# A nanobody on the strand and helix of a GNAT acetyltransferase

The surface this nanobody covers is formed by a strand near the target's N-terminus and a neighbouring helix. The target is a GNAT family N-acetyltransferase from Cyanophyceae, or possibly one domain of it.

Target sequence: MEETIRIRAINRQDWDRVLKGFEAQNMQQVLEVVRSDGQKAGTICESQDGKCYVNGHPETDYASLQAAATALMKGEAES

Starting nanobody: QVQLQESGGGLVQPGGSLRLSCAASGTISNIDLTGWYRQAPGKERELVASILGNGLVAYAESVEGRFTISRDNVKNTLYLQMNSLKPEDTAMYYCRDSKTQSWGQGTQVTVSS

Backbone model:
């Protein structure tokens, strides 16, 4: 079974407003993840060194945006 | 040595379709092809589509509903079916090996009347 999600890049000038627990200058991508029903699932980001995160959770890094998005979709960032 | 080889690009009219392929050539080990990216002149590289695992697939909002990513695990080949192409889709398209973080040389897609 395959669920399709949408990824939307967040404009760089908005990164300071959107990021929680991260410095914009340390990031190279900030992406909004949108569920198939149109609801926003959350935000993921990738630092300059290639580590990836769910926004608001700098304590847990992921090896890829793929892994961060998967964690977000499982609801780990909701707690 | 391993080289990633994109193919299938070309010049098409708006509304047309193309199918991109990405395969590794040479001695293959530990290759994991999961995503397509693109870069238009003067712009940053952007994610177009990625297989995320666990039954999840991601698309950039601008291509959702028009592009389909797929993978043939027997051939270890990644595909991108691009339908309803628009001039805004004009870019160099790259696949990425997520294991080595390597990029291919790219295949040009040009959508112009």
């Amino acid at each position: 079974m395959e669920e399709t999600i949408r990824i939307r890049a967040i404009n760089r000038q908005d990164w300071d407003r959107v990021l929680k627990g991260f410095e914009a200058q340390n990031m190279q991508q900030v992406l909004e993840v949108v569920r198939s029903d149109g609801q926003k699932a959350g935000t993921i980001c990738e630092s300059q060194d290639g580590k990836c995160y769910v926004n608001g959770h700098p304590e847990t890094d992921y090896a890829s945006l793929q892994a961060a998005a998967t964690a977000l979709m499982k609801g780990e960032a909701e707690s | 040595q391993v080289q990633l080889q994109e193919s299938g690009g070309g010049l098409v009219q708006p509304g047309g379709s193309l199918r991109l392929s990405c395969a590794a050539s040479g001695t293959i080990s530990n290759i994991d092809l999961t995503g397509w990216y693109r870069q238009a002149p003067g712009k940053e590289r952007e994610l177009v589509a990625s297989i995320l695992g666990n039954g999840l697939v991601a698309y950039a909002e601008s291509v959702e509903g028009r592009f389909t990513i797929s993978r043939d695990n027997v051939k270890n080949t990644l595909y991108l079916q691009m339908n309803s192409l628009k001039p805004e889709d004009t870019a160099m398209y790259y696949c990425r090996d997520s294991k080595t973080q390597s990029w291919g040389q790219g295949t040009q897609v040009t959508v112009s009347s």

All structures and outcomes here come from computation, not from experiment. Residues are numbered sequentially along each chain, without an antibody numbering scheme.

At the start, the binder's Gly55, Val57, Tyr59 and Glu61 form backbone hydrogen bonds with the target's Glu3, Ile5 and Ile7, like neighbouring strands in a sheet. Each mutant carries substitutions in the binder and is built on, and compared with, the best design so far.

## CDR2 and the target's first strand

Q: The binder's Gly53, in CDR2, has no steady contact with the target. Is G53L predicted to make the binder stick better?

A: No, predicted binding is worse, and the mutant has no reliable docked position. Glycine allows backbone shapes that leucine resists, so it may matter to the loop even without touching the target.

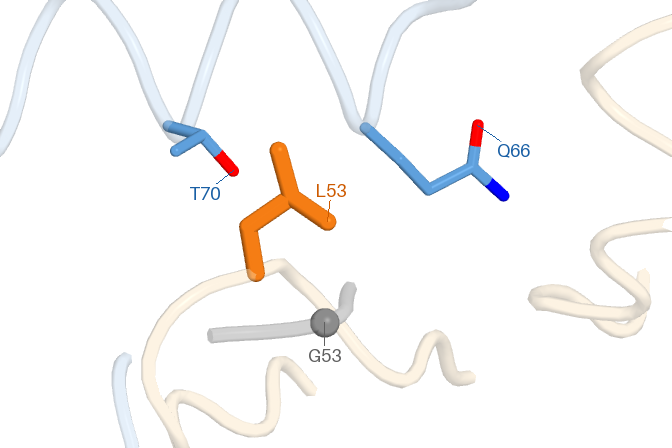
G53L is shown with the target's Gln66 and Thr70, with the old side chain gray, the new one orange and target residues blue. Only one of the repeated predictions is pictured each time, with dashes for its possible hydrogen bonds; a bond that most other predictions lack is treated as absent in the text.

Q: The binder's Gly55 makes a backbone hydrogen bond with the target's Glu3, while its Leu56 rests against Glu3 and Met73. What is G55L+L56I likely to do to binding?

A: Likely diminish it. The modelled complex is too uncertain to assign contacts. Losing a glycine and adding a branch close to the backbone could each disturb the turn.

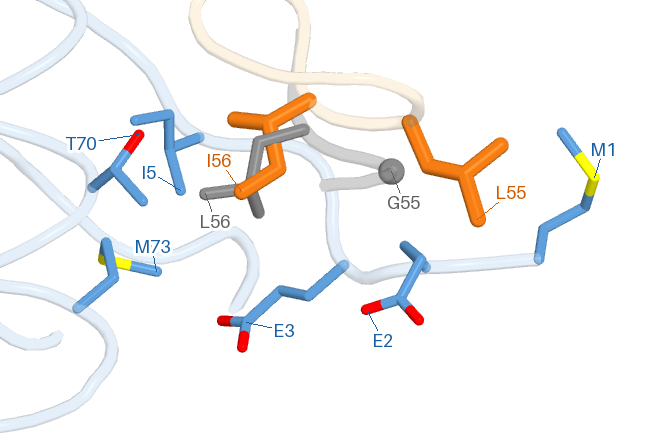
G55L+L56I is shown with the target's Glu2, Glu3, Ile5 and Met73.

Q: The binder's Val57 lies against the target's Glu2 and pairs with the backbone of Glu3 and Ile5. Its Arg96, in CDR3, has no lasting contact. Does V57W+R96T make it stickier?

A: Yes, far stickier in the prediction, and this becomes the best design so far. Trp57 keeps the backbone pairing, and Thr96 grazes the target's Gln66. The binder's Tyr37 gains a hydrogen bond to Gln66, and its Glu61 meets the target's Arg6. Removing a long arginine may let the helix settle closer, though neither substitution is tested alone.

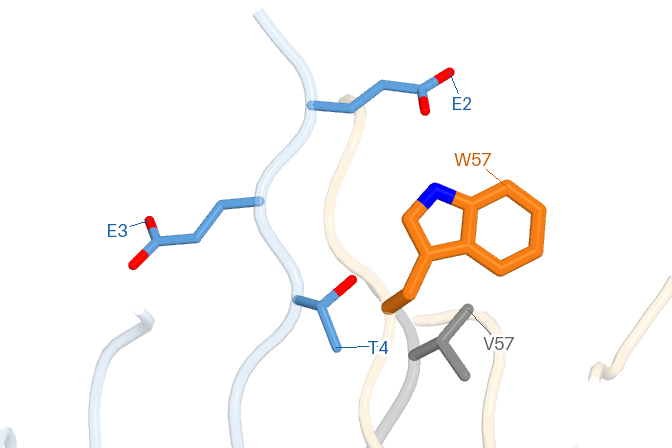
V57W is shown with the target's Glu2, Glu3 and Thr4.

## Around the target's Gln66 and the CDR2 turn

Q: The binder's Ser50, in CDR2, only brushes the target's Gln66. How does S50E fare against the best design so far?

A: It is predicted to fare far worse, with no dependable placement on the target. Glutamate probably brings too much length, and a charge that is costly to bury, into a confined spot.

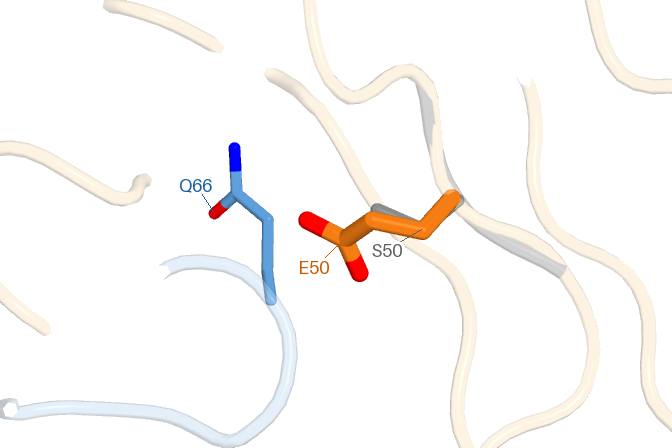
S50E is shown with the target's Gln66.

Q: The binder's Thr34, in CDR1, lightly touches the target's Gln66, and its Leu52 sits against Ile5 and Gln66. Does T34N+L52F outperform the best design so far?

A: No, it is predicted to underperform by a wide margin. Asn34 remains marginal, while Phe52 adds contacts with the target's Ile7 and Ala69. However, the binder's Tyr37 loses its hydrogen bond to Gln66, and its Gln101 leaves the target's Ala63. The ring may wedge the surfaces apart, although Asn34 could share the blame.

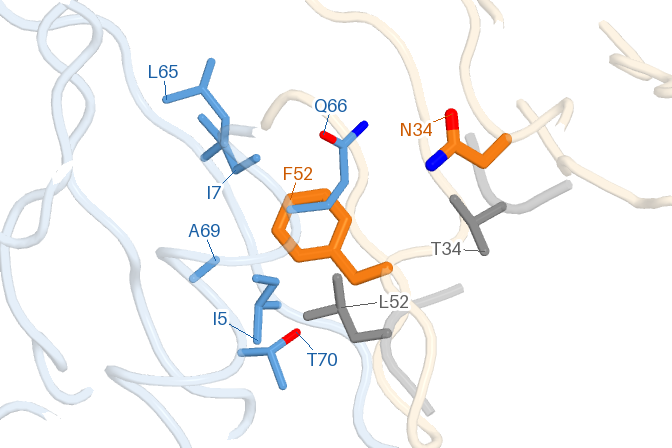
T34N+L52F is shown with the target's Ile5, Ile7, Gln66 and Ala69.

Q: The binder's Leu52 touches the target's Ile5 and Gln66, and its Gly55 pairs with Glu3. Does L52V+G55N make it a weaker binder?

A: Yes, far weaker in the prediction, and no convincing complex emerges. Valine may be too short to span strand and helix, or asparagine may unsettle the turn.

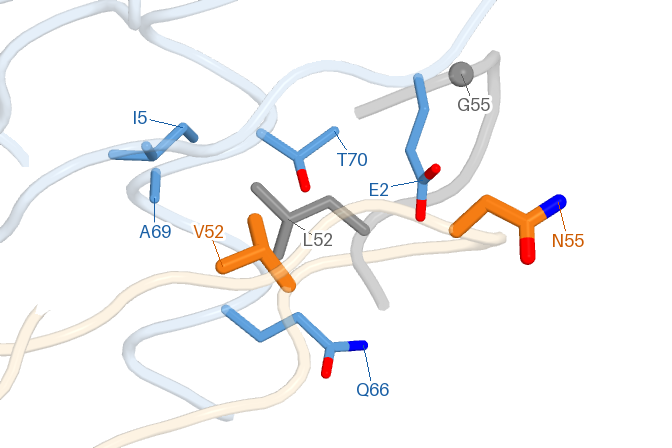
L52V+G55N is shown with the target's Glu2, Ile5, Gln66 and Ala69.

Q: The binder's Gly55 meets the target through its backbone bond to Glu3. Does G55H make it stick better?

A: No, computed binding is worse. His55 keeps that bond and leans on the target's Glu2, but the binder's Glu61 loses a salt bridge to the target's Arg6. A side chain here may strain the turn and shift the strand pairing farther along.

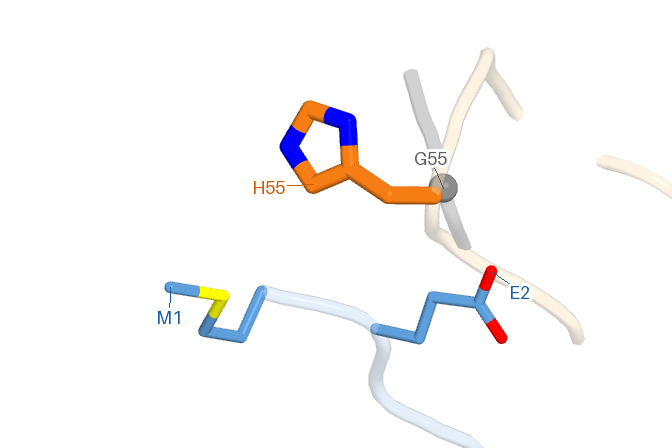
G55H is shown with the target's Met1 and Glu2.

## The paired strands and their flanks

Q: The binder's Ala58, in CDR2, faces the target's Ile5 and Ile7 and touches both. What is A58L likely to do to binding?

A: Likely enhance it greatly, making this the best design so far. Leu58 touches the same isoleucines, and the binder's framework Leu47 now meets the target's Ile7 and Leu65. The larger side chain probably fills space that alanine leaves empty, completing a hydrophobic cluster shielded from water.

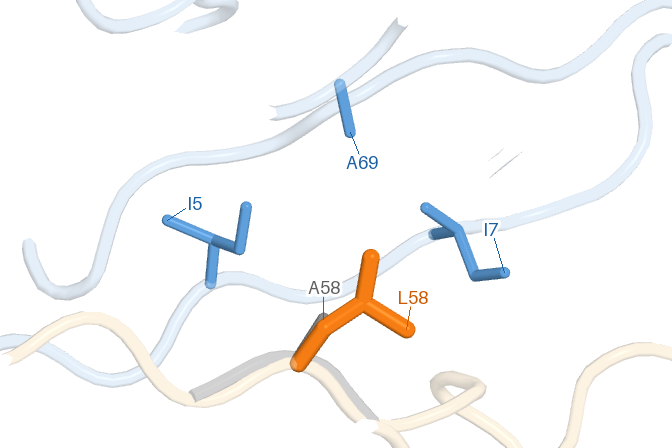
A58L is shown with the target's Ile5, Ile7 and Ala69.

Q: The binder's Trp57 pairs with the backbone of the target's Glu3 and Ile5, and its Gln101, in CDR3, rests on Ala63. Does W57L+Q101M make it stickier?

A: No, it is predicted to be less sticky. Leu57 preserves the pairing and touches the target's Glu2, while Met101 lies against the target's Ser64 instead of Ala63. These modest contact changes do not explain the decline.

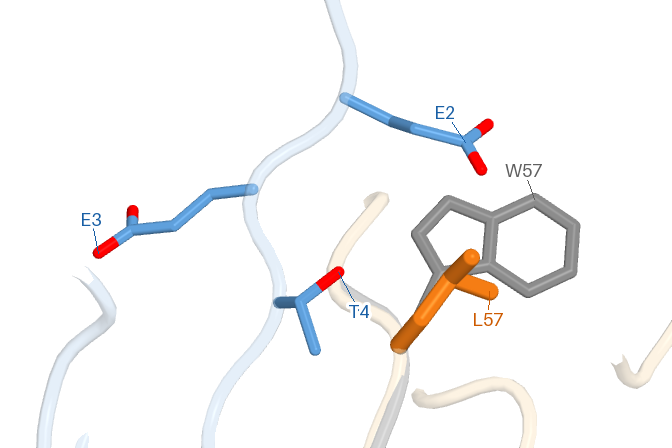
W57L is shown with the target's Glu2, Glu3 and Thr4.

Q: In the current complex, the binder's Leu52 lies against the target's Gln66. How does L52I fare against the best design so far?

A: It fares worse in the prediction. Ile52 touches the target's Thr70 instead. The binder's Thr34 and Ser50 pick up contacts with Gln66, and its Glu64 with the target's Thr4, but its Tyr37 loses both packing and a hydrogen bond to Gln66. Leucine and isoleucine are the same size, so the position of the branch probably matters.

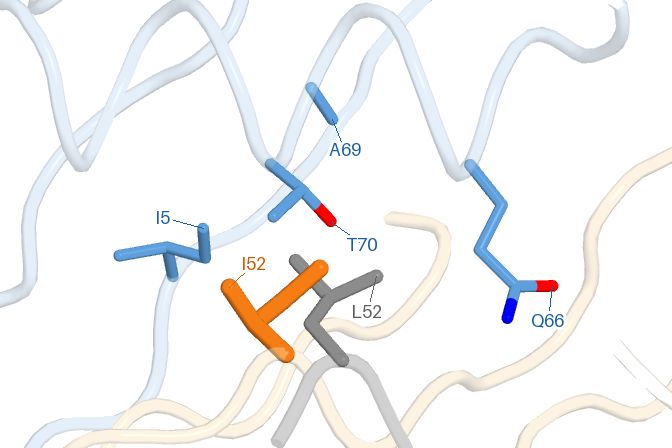
L52I is shown with the target's Ile5, Gln66, Ala69 and Thr70.

Q: The binder's Leu56 touches the target's Glu3 and Met73, and its Leu58 covers Ile5 and Ile7. Does L56I+L58G outperform the best design so far?

A: No, it is expected to fall far short. Ile56 touches the target's Ile5 and Met73, but Gly58 hardly reaches either isoleucine. The binder's Leu47 and Gln101 lose the target's Leu65 and Ala63, respectively. New contacts, including a salt bridge from the binder's Arg45 to the target's Glu46, do not compensate for what is probably a hollowed-out cluster.

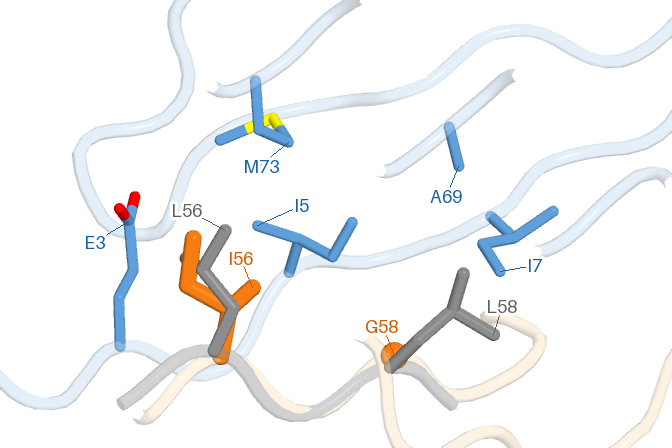
L56I+L58G is shown with the target's Glu3, Ile5, Ile7 and Met73.

## The helix face and nearby loops

Q: The binder's Ser50 just grazes the target's Gln66, and its Gln101 rests on Ala63. Does S50A+Q101R make it a weaker binder?

A: No, a stronger one is predicted, and it becomes the best design so far. Ala50 settles against Gln66. Arg101 keeps the Ala63 contact, forms a salt bridge with the target's Glu46, and both touches the target's Gly50 and hydrogen bonds to its backbone.

The binder's Thr34 also gains a hydrogen bond to Gln66, its Tyr37 gains one to the backbone of the target's Leu65, and its Leu52 reaches the target's Ala69. Closer packing and complementary charge are both plausible causes, and this mutant cannot separate them.

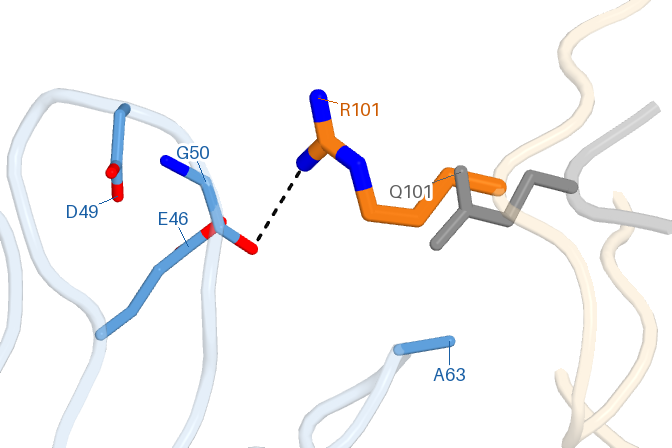
Q101R is shown with the target's Glu46, Asp49, Gly50 and Ala63.

Q: The binder's Leu52 now touches the target's Ile5, Gln66 and Ala69, while its Gly55 pairs with Glu3. Does L52F+G55L make it stick better?

A: No, predicted binding is much worse. Leu55 retains the backbone bond, but Phe52 trades its neighbours for the target's Thr70. Despite some new packing nearby, the binder's Tyr37, Asp97 and Glu64 lose polar links to the target's Leu65, Gln66 and Arg6, respectively. A poorly fitting ring, a strained turn or both may be responsible.

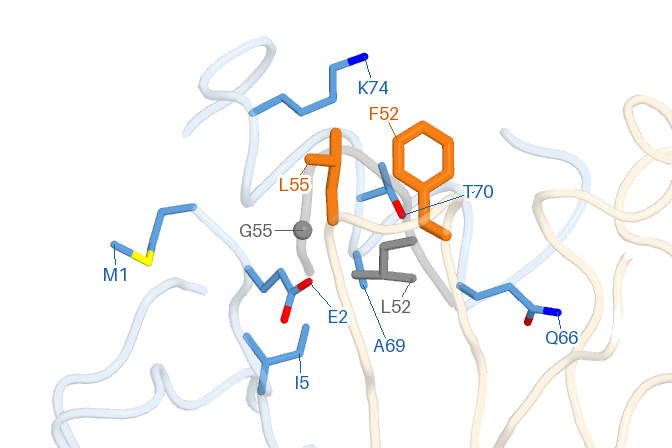
L52F+G55L is shown with the target's Glu2, Ile5, Gln66, Ala69 and Thr70.

Q: The binder's Leu58 sits on the target's Ile5 and Ile7. What is L58A likely to do to binding?

A: Likely diminish it. Ala58 still touches both, and the binder's Leu33 picks up the target's Gln66 and Thr70. But the binder's Leu47 loses Ile7, its Leu52 loses the target's Ala69, and its Thr34 no longer hydrogen bonds to Gln66. This reversal supports the idea that Leu58 helps seat its neighbours.

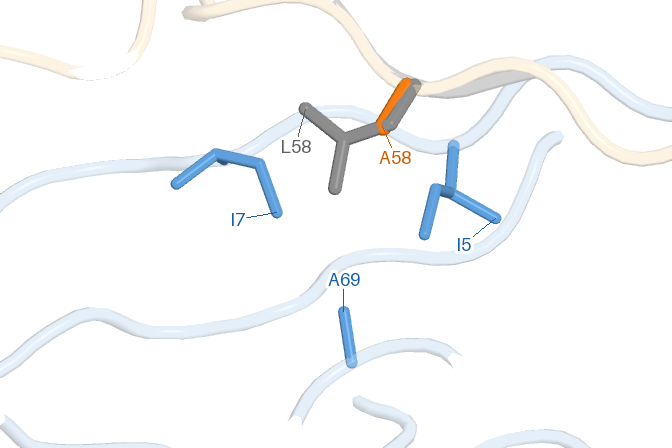
L58A is shown with the target's Ile5, Ile7 and Ala69.

Q: The binder's Gly35, in CDR1, makes only glancing contact with the target's Gln66. Does G35D make it stickier?

A: No, less sticky in the model. Asp35 presses against Gln66, and the binder's Ile51 gains a backbone hydrogen bond to that glutamine. Yet the binder's Thr34 and Tyr37 lose theirs to Gln66, and Tyr37 also releases the target's Leu65. Glycine probably leaves room that the glutamine needs to meet its partners.

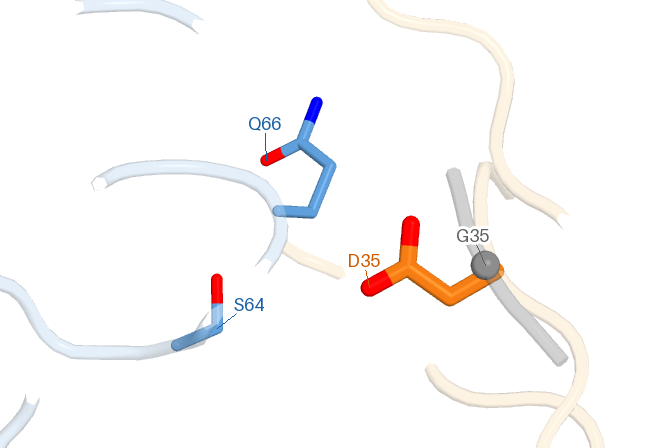
G35D is shown with the target's Ser64 and Gln66.

## The target's Ile5 and Ile7 and their surroundings

Q: The binder's Thr34 hydrogen bonds to the target's Gln66, and its Leu58 covers Ile5 and Ile7. How does T34N+L58V fare against the best design so far?

A: It is predicted to fare worse. Both new residues keep the old partners, but the binder's Asp97 and Ser98 lose backbone hydrogen bonds to the target's Gln66 and Ser64. Either substitution might shift how CDR3 meets the helix.

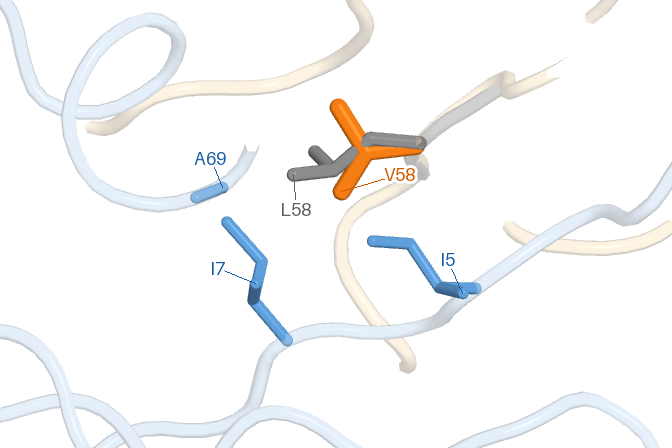
L58V is shown with the target's Ile5, Ile7 and Ala69.

Q: Beside Leu58 and its two isoleucine partners, the binder's Tyr59 lies on the target's Thr4 and pairs with the backbone of Ile5 and Ile7. Does L58K+Y59K outperform the best design so far?

A: No, it is predicted to do far worse, and its placement is unreliable. Lys58 would put a charge into a hydrophobic patch, while Lys59 removes an aromatic ring from the paired strand. Either could be costly.

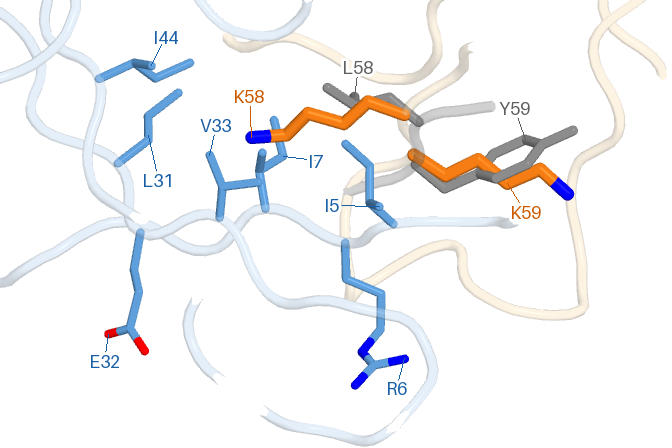
L58K+Y59K is laid onto the earlier design's pose, with the target's Ile5, Arg6 and Ile7.

Q: The binder's Trp57 now hydrogen bonds to the target's Glu2 as well as pairing with Glu3 and Ile5, and its Leu58 rests on Ile5 and Ile7. Does W57S+L58F make it a weaker binder?

A: Yes, much weaker in the prediction, with no trustworthy binding position. Serine may support the strand less well than tryptophan, and phenylalanine may overfill the space that leucine occupies.

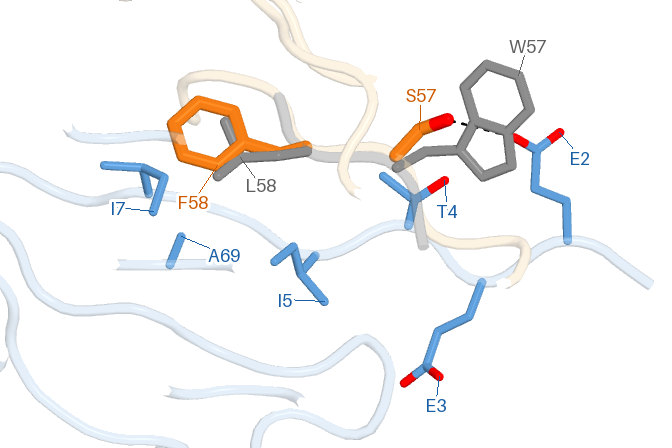
W57S+L58F is shown with the target's Glu2, Glu3, Ile5 and Ile7.

Q: The binder's Ala50 sits against the target's Gln66, and its Leu58 against Ile5 and Ile7. Does A50Y+L58I make it stick better?

A: No, computed binding is far worse. Both new residues touch the same partners, but the binder's Tyr37 loses its contacts with Gln66 and its hydrogen bond to the target's Leu65. Crowding by Tyr50 would fit the earlier result with glutamate, though Ile58 may contribute.

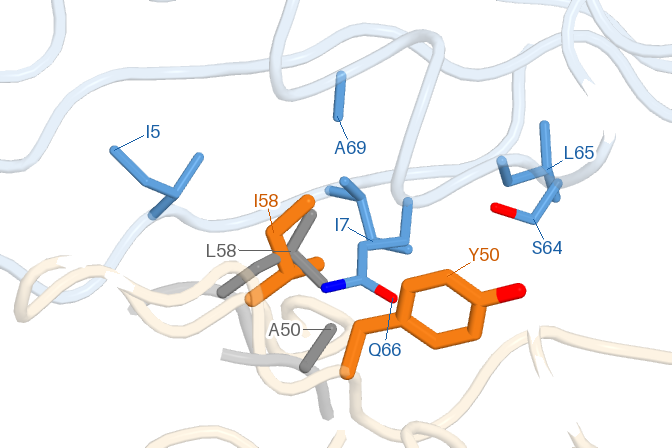
A50Y+L58I is shown with the target's Ile5, Ile7, Leu65 and Gln66.

## The whole interface

The best design overall carries S50A+V57W+A58L+R96T+Q101R. It is predicted to bind far better than the starting nanobody, with a confidently modelled interface.

Final nanobody: QVQLQESGGGLVQPGGSLRLSCAASGTISNIDLTGWYRQAPGKERELVAAILGNGLWLYAESVEGRFTISRDNVKNTLYLQMNSLKPEDTAMYYCTDSKTRSWGQGTQVTVSS

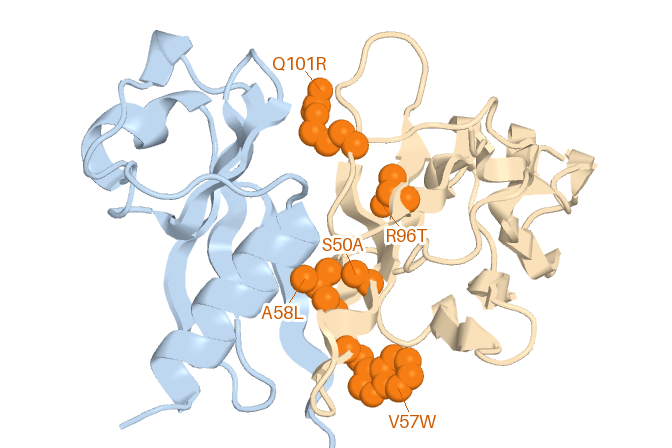
The final complex shows the target in pale blue and the binder in pale orange, with side chains that differ from the start as orange spheres.

Q: What does this target want from a binder?

A: The predictions favor backbone pairing along the target's Glu3, Ile5 and Ile7, supplied by binder positions 55, 57, 59 and 61. Beside that pairing, they favor hydrophobic side chains of the right shape. Leucine at binder position 58, covering the target's Ile5 and Ile7, is the clearest case, supported by Leu47, Leu52 and Leu56. Tryptophan at 57 is part of the best design, though its own contribution is not isolated.

On the helix, the target's Gln66 takes hydrogen bonds from the binder's Thr34, Tyr37, Thr96 and Asp97, with small residues at binder positions 35 and 50 apparently leaving it room. At the edges, the favored design pairs opposite charges: the binder's Glu61 with the target's Arg6 and Arg8, its Glu64 with Arg6, and its Arg101 with the target's Glu46.

The predictions argue against replacing the binder's Gly53 or Gly55, putting bulk or negative charge at 35 or 50, and shrinking or reshaping Leu52 or Leu58. Above all, they disfavor a new local contact that comes at the expense of the hydrogen bonds around the target's Gln66.